# An antibody Fv against a DUF4351 domain-containing protein

The starting design is an antibody Fv modelled against a largely helical site on a DUF4351 domain-containing protein from an unclassified Okeania.

Target: MTAEELEVIDRRAIWQQDQIGKITKARDDGRVLEAIAFFMRQLKKRFGEVPTEISNQIEELSLEDLESLGEAFLDFNGLEDLSVWLGEEREINEDLI

Starting design: VH: QVQLKESGPGLVAPSQSLSITCTVSGFSLTRAYINWVRQPPGKGLEWLGMIRIKGRTEYNSALKSRLSISKDNSKSQVFLKMNSLHTDDTARYYCARLITMAFQYWGQGTTLTVSS VL: DIQMTQSPASLSASVGETVTITCRASGNVGIWVAWYQQKQGKSPQLLVYYASRLKDGVPSRFSGSGSGTQYSLKINSLQPEDFGSYYCQHVYDYPWTFGGGTKLEIK

Folding the sequences together gives this model.
């Protein structure tokens, strides 16, 4: 039977739930960093060096935005398409900000 | 329709501080990169800095020790503050919206005169 | 800092002529150059971005070109409403500097 039963039964389950939350956040942050790095390599390979501000704007994206950008990137013809995407078409949930 | 409008004190004495407000309409500051540019009388344009969607700023290194840019998304306002004013800071001050790595929309500008 | 050296500083030409304004960047800025027109007493207005992309609504007699360190704005068949000042700007790295400007006077 699976290891998840052990973690549920543990007397320290509340403490472990807190640690699991911290580990999950760290994994998500690592996924964002990996996605940014992969995307920047694709940009550089296809379109050359990018302006410093474009890199800064990409670094502000959430994982969900980066996933959307990865799909849109397939249709880009140049870095101008990226700068348009960054500045015009992103939806932002104002209730969360 | 997209609009930006600057407002400021007009006349300020040397060594005092400047505060200029850029009020925007037709778009949300949560989706906009706002820049400040100035133009001394009869001279060219100088980029001062930018505030990004999430509030991080970038400043022209020549002025960085004296500049502060901030915003209030709920009031649709961006603020430029500059300390330790000199007569050389006399200029027309513009706010502008960055789209496509270019300033697509500009305010009409507001004149600051630094004079004793 | 990357500087934009714009020339000429002043230019006088007749309606119908073709004029060219140039900017030289002190370092490679790629396509990351914009051109602005400023009429007397007005705010600057974007003409060209990405070195060669015309902003919607700008007449096709305007064209931008260049890459790397050399850039040009060309105005074919000059019209009376084209008088004013013109500025290039790079947006590759901070600070985002403008050229010194070109004042275009129509004879």
């Amino acid at each position: 039977m699976t290891a998840e039963e052990l973690e549920v039964i543990d007397r320290r389950a509340i403490w472990q739930q807190d640690q699991i939350g911290k580990i999950t956040k760290a994994r998500d942050d690592g996924r964002v960093l990996e996605a940014i790095a992969f995307f920047m390599r694709q940009l550089k390979k296809r379109f050359g060096e990018v302006p410093t501000e474009i890199s800064n704007q990409i670094e502000e994206l959430s994982l969900e935005d980066l996933e959307s950008l990865g799909e849109a990137f397939l249709d880009f013809n140049g870095l101008e398409d990226l700068s348009v995407w960054l500045g015009e078409e992103r939806e932002i949930n104002e209730d969360l900000i | 329709q997209v609009q930006l409008k600057e407002s400021g004190p007009g006349l300020v004495a040397p060594s005092q501080s400047l505060s200029i407000t850029c009020t925007v309409s037709g778009f949300s500051l949560t989706r906009a990169y706002i820049n400040w540019v100035r133009q001394p009388p009869g001279k060219g344009l100088e980029w001062l800095g930018m505030i990004r969607i999430k509030g991080r700023t970038e400043y022209n290194s020549a002025l960085k020790s004296r500049l502060s840019i901030s915003k209030d998304n709920s009031k649709s306002q961006v603020f430029l503050k500059m300390n330790s004013l000199h007569t050389d800071d006399t200029a027309r001050y513009y706010c502008a919206r960055l789209i496509t790595m270019a300033f697509q929309y500009w305010g009409q500008g507001t004149t600051l005169t630094v004079s004793s | 800092d990357i500087q934009m050296t714009q020339s000429p500083a002043s230019l006088s030409a007749s309606v119908g002529e073709t004029v060219t304004i140039t900017c030289r960047a002190s370092g490679n800025v790629g396509i990351w150059v914009a051109w602005y027109q400023q009429k007397q007493g007005k705010s600057p207005q974007l003409l060209v971005y990405y070195a060669s992309r015309l902003k919607d609504g700008v007449p096709s007699r305007f064209s931008g070109s260049g890459s790397g360190t050399q850039y040009s704005l060309k105005i074919n068949s000059l019209q009376p409403e084209d008088f004013g000042s013109y500025y290039c700007q790079h947006v590759y790295d901070y600070p985002w500097t403008f050229g010194g400007g070109t004042k275009l006077e129509i004879k």

Binder residues are marked HC (heavy chain) or LC (light chain), and numbering runs sequentially along each chain rather than following an antibody scheme. All structures, and every gain or loss described here, are computational estimates, not measurements.

Both chains meet the target stretch from P51 to E60. HC M50, HC R52, HC M101, LC Y94 and LC W96 surround target E53, while LC W32 and LC Y92 lie against target P51. To one side, LC Y50 and LC R53 reach target E80. Each variant is built on the current lead, initially this design, and compared with it.

## The CDR3 loops and target P51 to N56

The first variant is HC R31S/LC Y92V. HC R31 only grazes target R90, E91 and I92, whereas LC Y92 rests on target P51 and forms a backbone hydrogen bond with target T52. In this model, the pair appears to leave the binder worse at binding. No reliable pose emerges, and the two effects cannot be separated here.

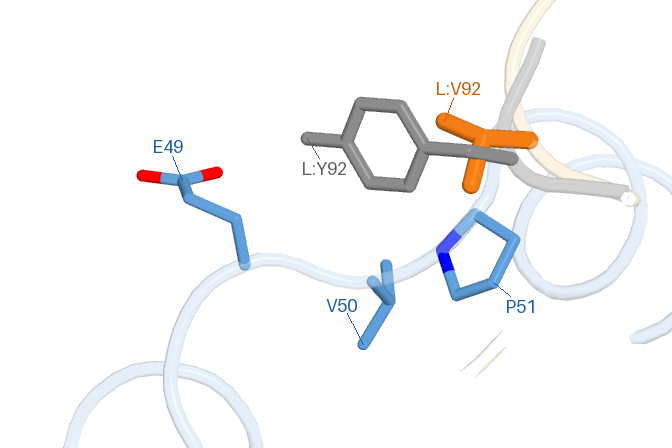
LC Y92V, overlaid on the earlier pose, with the old side chain in gray, the new one in orange and target E49, V50 and P51 in blue. Throughout, dashed lines are the polar contacts of just the one model drawn; the text counts only contacts that most of the models share.

HC R31H/LC Y94F pairs another change at HC 31 with removal of a hydroxyl from LC Y94, which packs against target T52 and E53 and hydrogen-bonds to target E53 and N56. The variant is predicted to be a worse binder than the current lead. Its placement is uncertain. Phenylalanine cannot make side-chain hydrogen bonds of this kind, but the histidine may also contribute.

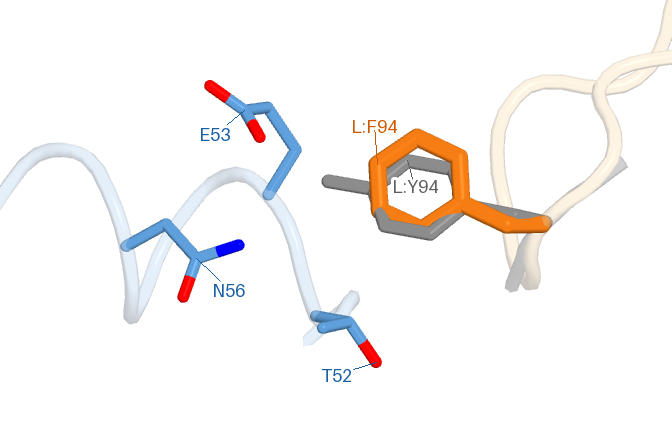
LC Y94F beside target T52, E53 and N56.

LC Y94W replaces the same hydrogen-bonding tyrosine with a larger ring. Its computed effect is to reduce binding sharply. With no dependable pose, the reason is an inference: an indole probably cannot reproduce the tyrosine's fit and hydroxyl position.

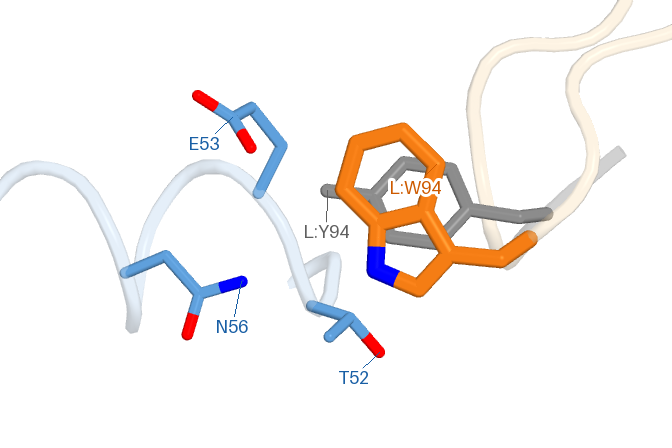
LC Y94W with target T52, E53 and N56.

LC V91L lengthens a side chain that only brushes target P51. Against the current lead, the variant loses heavily on predicted affinity. The model cannot place it with confidence. So slight an original contact does not explain the loss, though leucine may crowd neighbouring binder loops.

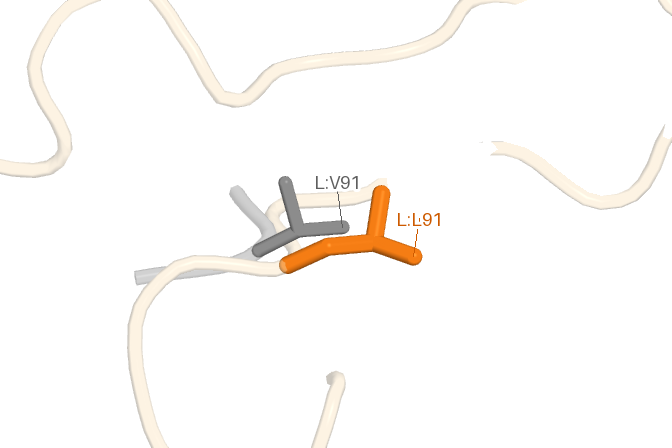
LC V91L, with no target residue near enough to draw.

HC M101S shortens a methionine that lies across target P51, E53 and I54. In this binder, the substitution is expected to reduce binding. No convincing complex forms in the model, and a small polar serine would probably leave the nonpolar surfaces of target P51 and I54 poorly covered.

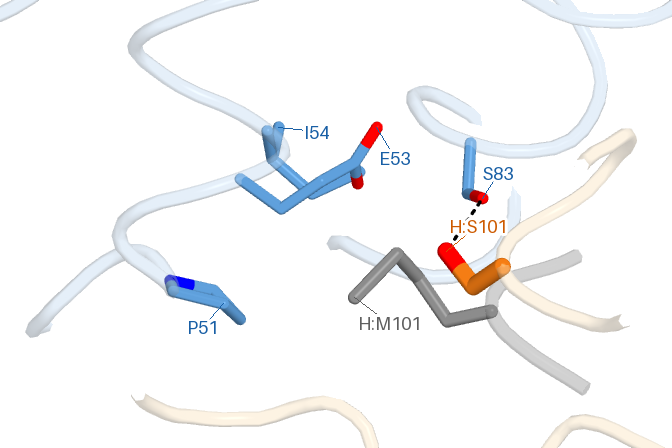
HC M101S among target P51, E53, I54 and S83.

LC Y92V, now alone, removes the ring resting on target P51. Placed in the current lead, it shifts predicted binding very unfavorably. The pose is again unresolved. Valine could in principle keep the backbone bond to target T52, so lost ring packing or an altered loop shape is the likelier cause.

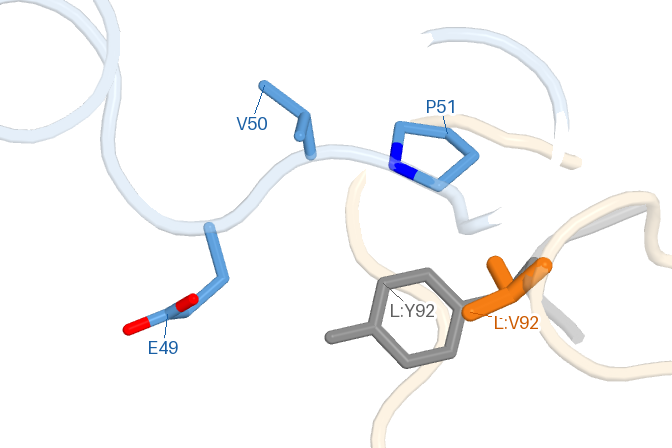
LC Y92V, overlaid on the earlier pose, near target E49, V50 and P51.

HC M101V/LC D93Y changes both the methionine over target P51, E53 and I54 and an aspartate that hydrogen-bonds to target T52. The model suggests that the pair leaves the binder worse at binding, and it offers no trustworthy pose. Valine, like serine, lacks methionine's reach, but the change to the aspartate could also be responsible.

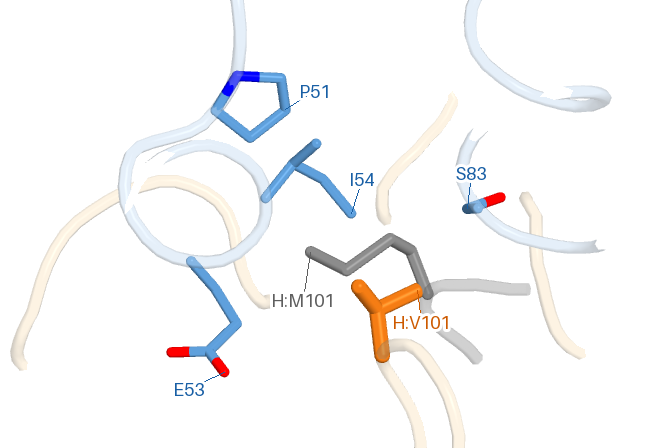
HC M101V with target P51, E53, I54 and S83.

## The rim of the site and LC CDR3

HC R31Y/E58T alters two marginal contacts: HC R31 skims target R90 to I92, and HC E58 skims target N56. The variant is predicted to be a better binder and becomes the current lead. HC Y31 packs against target E91, while HC T58 makes no persistent contact. The ring may supply useful surface, and removing a glutamate may ease repulsion from this acidic site, but neither substitution is tested alone.

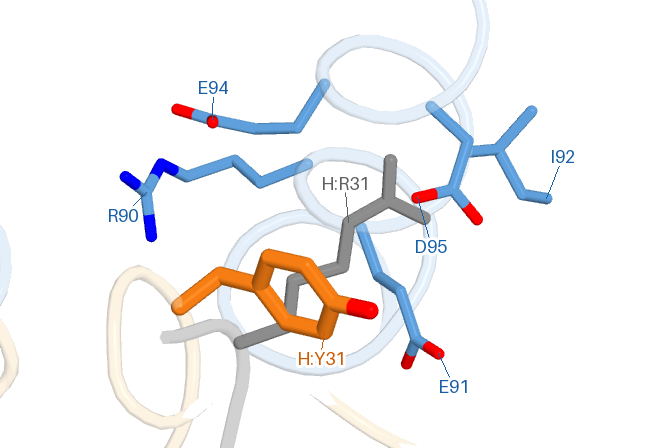
HC R31Y near target R90, E91, I92, E94 and D95.

HC I53L/LC Y94I changes an isoleucine that packs against target E60 and bonds to it through its backbone, together with the tyrosine at target T52, E53 and N56. The modelled effect is a large reduction in binding. No pose is well supported. Losing the tyrosine's ring and hydroxyl is a plausible cause, although the leucine's share is unknown.

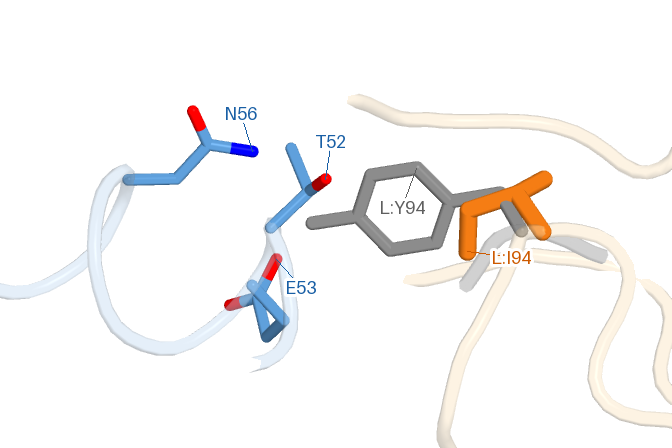
LC Y94I beside target T52, E53 and N56.

LC G30S adds a small side chain at a CDR1 position with no lasting target contact. The variant wins on predicted affinity and is carried forward. The serine makes no lasting contact either. Elsewhere, HC T100 gains packing with target V84, LC W32 with target S83 and LC R53 with target E80, while LC Y50 loses a hydrogen bond to the target E80 backbone. The benefit seems indirect, perhaps because serine restrains the loop bearing LC W32.

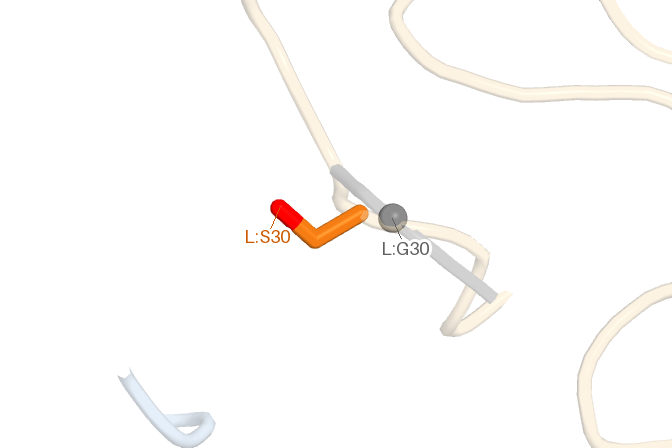
LC G30S, with no target residue within drawing distance.

## Loops facing the helix from target T52 to E60

HC Y33F removes the hydroxyl from a ring that packs against target Q57. In this binder, it greatly reduces computed binding. The phenylalanine keeps that packing, but HC Y31 moves from target E89, its partner in the current lead, to target E91 and E94. HC R97 trades a hydrogen bond to the target G87 backbone for a salt bridge with target E91. The hydroxyl may help position this part of the target, though the local contacts do not show how.

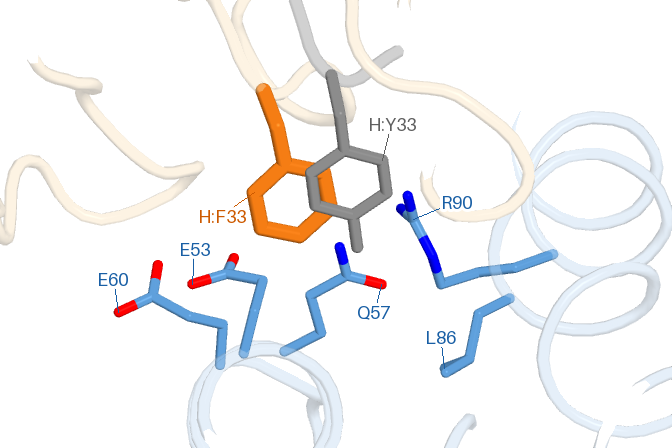
HC Y33F with target E53, Q57, E60, L86 and R90.

HC Y33F/R52L combines that change with replacement of an arginine that lies along target E53, N56 and E60 and forms a salt bridge with target E53. Placed in the current lead, the pair shifts modelled binding very unfavorably. No credible pose remains. HC Y33F is already costly alone, and losing the charge may add to the damage.

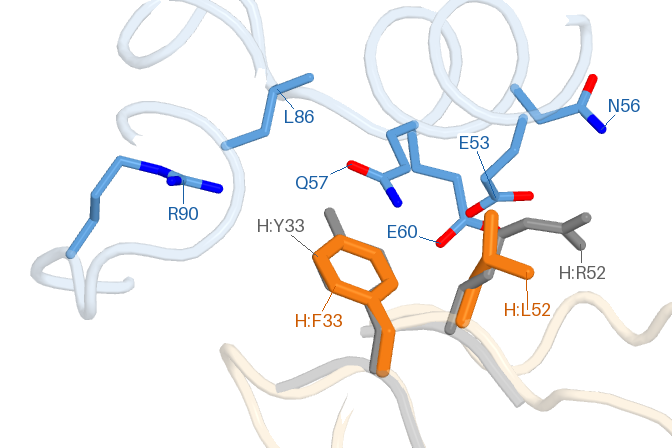
HC Y33F/R52L near target E53, N56, Q57, E60, L86 and R90.

LC Y94I, on its own, replaces the tyrosine that hydrogen-bonds to target E53 and N56. In this model, it appears to leave the binder far worse at binding, with no settled pose. It could therefore account for the earlier HC I53L/LC Y94I result. Every replacement tried at LC 94 lacks the phenolic hydroxyl, which suggests that this group matters along with the ring's fit.

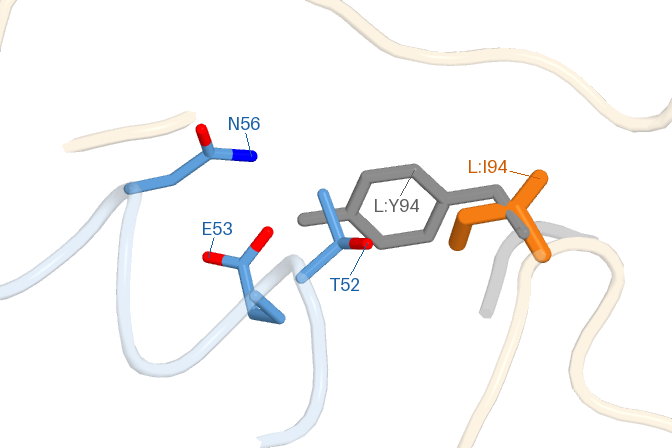
LC Y94I and target T52, E53 and N56.

HC R56M exchanges an arginine that hydrogen-bonds to target N56 for a long, neutral side chain. The variant is expected to be a much worse binder than the current lead. Methionine makes only glancing contact with target E60, and HC R97 loses its bond to target G87. Length alone seems insufficient beside target N56, E59 and E60, where hydrogen-bond donors and positive charge are a better match.

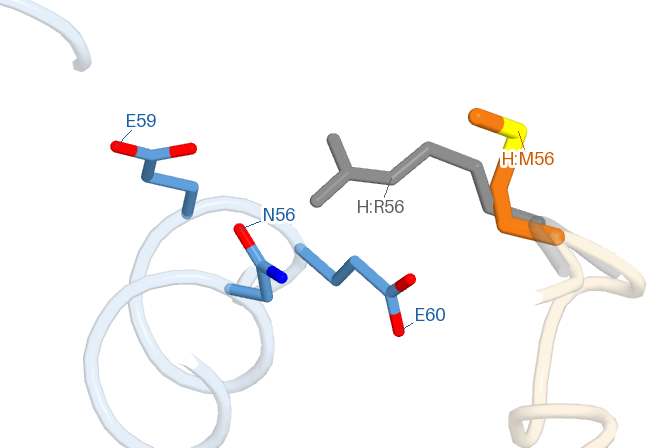
HC R56M near target N56, E59 and E60.

HC I53A trims a side chain that now only lightly touches target E60 and R90. Its predicted effect is to reduce binding greatly. Alanine holds no steady contact, HC R52 loses packing with target E53, and HC Y31 again leaves target E89 for E91 and E94. LC Y50 gains a bond to the target L79 backbone. The isoleucine's bulk may support the surrounding HC loops.

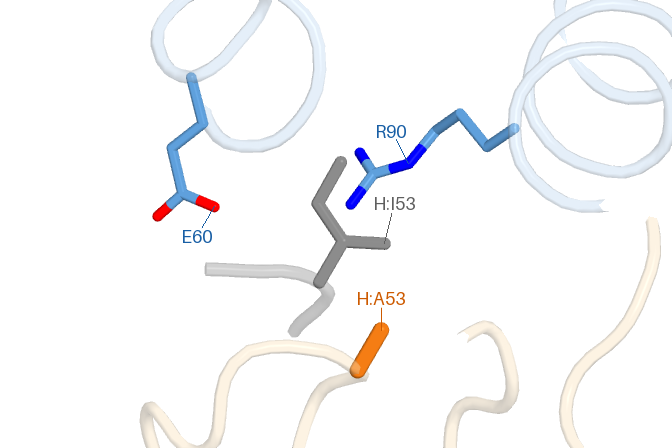
HC I53A with target E60 and R90.

HC R52L, alone, removes the arginine that pairs with target E53. Against the current lead, it loses on predicted affinity, though less severely than with HC Y33F. Leucine still packs against target N56 and E60, and new packing joins HC I53 to target E60 and HC L98 to target E53. The salt bridge is gone, however, as are the HC Y31 and HC R97 bonds to target E89 and G87. Nonpolar contact apparently does not replace the charge pair.

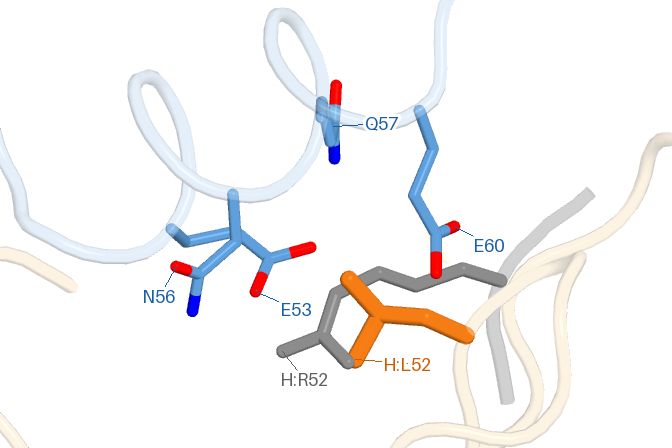
HC R52L among target E53, N56, Q57 and E60.

## The helix from target L79 to G87

LC R53V replaces an arginine that packs against target E80 and forms a salt bridge with it. In this binder, the substitution strongly reduces computed binding. Valine scarcely reaches target E80, and the HC R97 bond to target G87 disappears. A short, neutral side chain probably offers this glutamate neither enough reach nor a complementary charge.

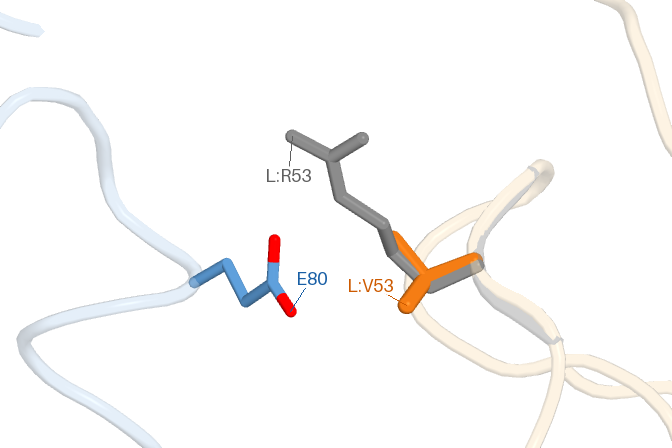
LC R53V beside target E80, with the old binder overlaid on the new pose.

HC T100G removes a side chain that packs against target V84. Placed in the current lead, it shifts predicted binding favorably and is kept. The glycine forms a backbone-to-backbone hydrogen bond with target S83, suggesting that it lets the loop approach the helix more closely. HC Y33 gains contact with target G87, and HC I53 and HC R56 with target E60. These gains apparently outweigh the loss of LC Y49 contacts with target E80 and LC Y50 packing with target L79.

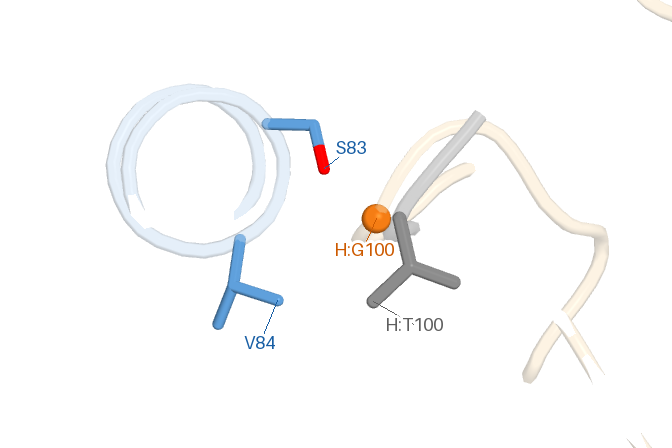
HC T100G with target S83 and V84.

## What the target wants from a binder

The best design carries HC R31Y/E58T/T100G and LC G30S. It has a confidently modelled interface and is predicted to bind far better than the starting design.

Final design: VH: QVQLKESGPGLVAPSQSLSITCTVSGFSLTYAYINWVRQPPGKGLEWLGMIRIKGRTTYNSALKSRLSISKDNSKSQVFLKMNSLHTDDTARYYCARLIGMAFQYWGQGTTLTVSS VL: DIQMTQSPASLSASVGETVTITCRASGNVSIWVAWYQQKQGKSPQLLVYYASRLKDGVPSRFSGSGSGTQYSLKINSLQPEDFGSYYCQHVYDYPWTFGGGTKLEIK

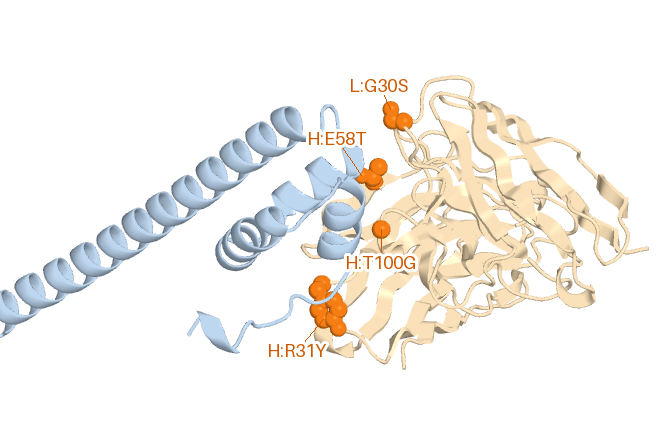
The whole final complex, with the target in pale blue, the binder in pale orange and side chains that differ from the start as orange spheres.

Around target P51 to N56, the predictions favor tyrosines at LC 92 and LC 94, for packing and hydrogen bonding respectively, and a long nonpolar methionine at HC 101. Along the acidic surface they favor arginines: HC R52 at target E53, HC R56 near target N56 and E59, and LC R53 at target E80, although that last contact ends as packing without a salt bridge.

The models also prefer tyrosine at HC 33, isoleucine at HC 53 and valine at LC 91, possibly for structural support. Glycine suits HC 100, where the backbone meets target S83, and serine helps at LC 30 without a direct contact. HC Y31, which ends up against target E88 and E89, is supported only together with HC T58.

The predictions argue against neutralizing the three arginines, shortening the side chains that cover target P51, removing the hydroxyls of HC Y33 and LC Y94, or assuming that a residue with little target contact is free to change.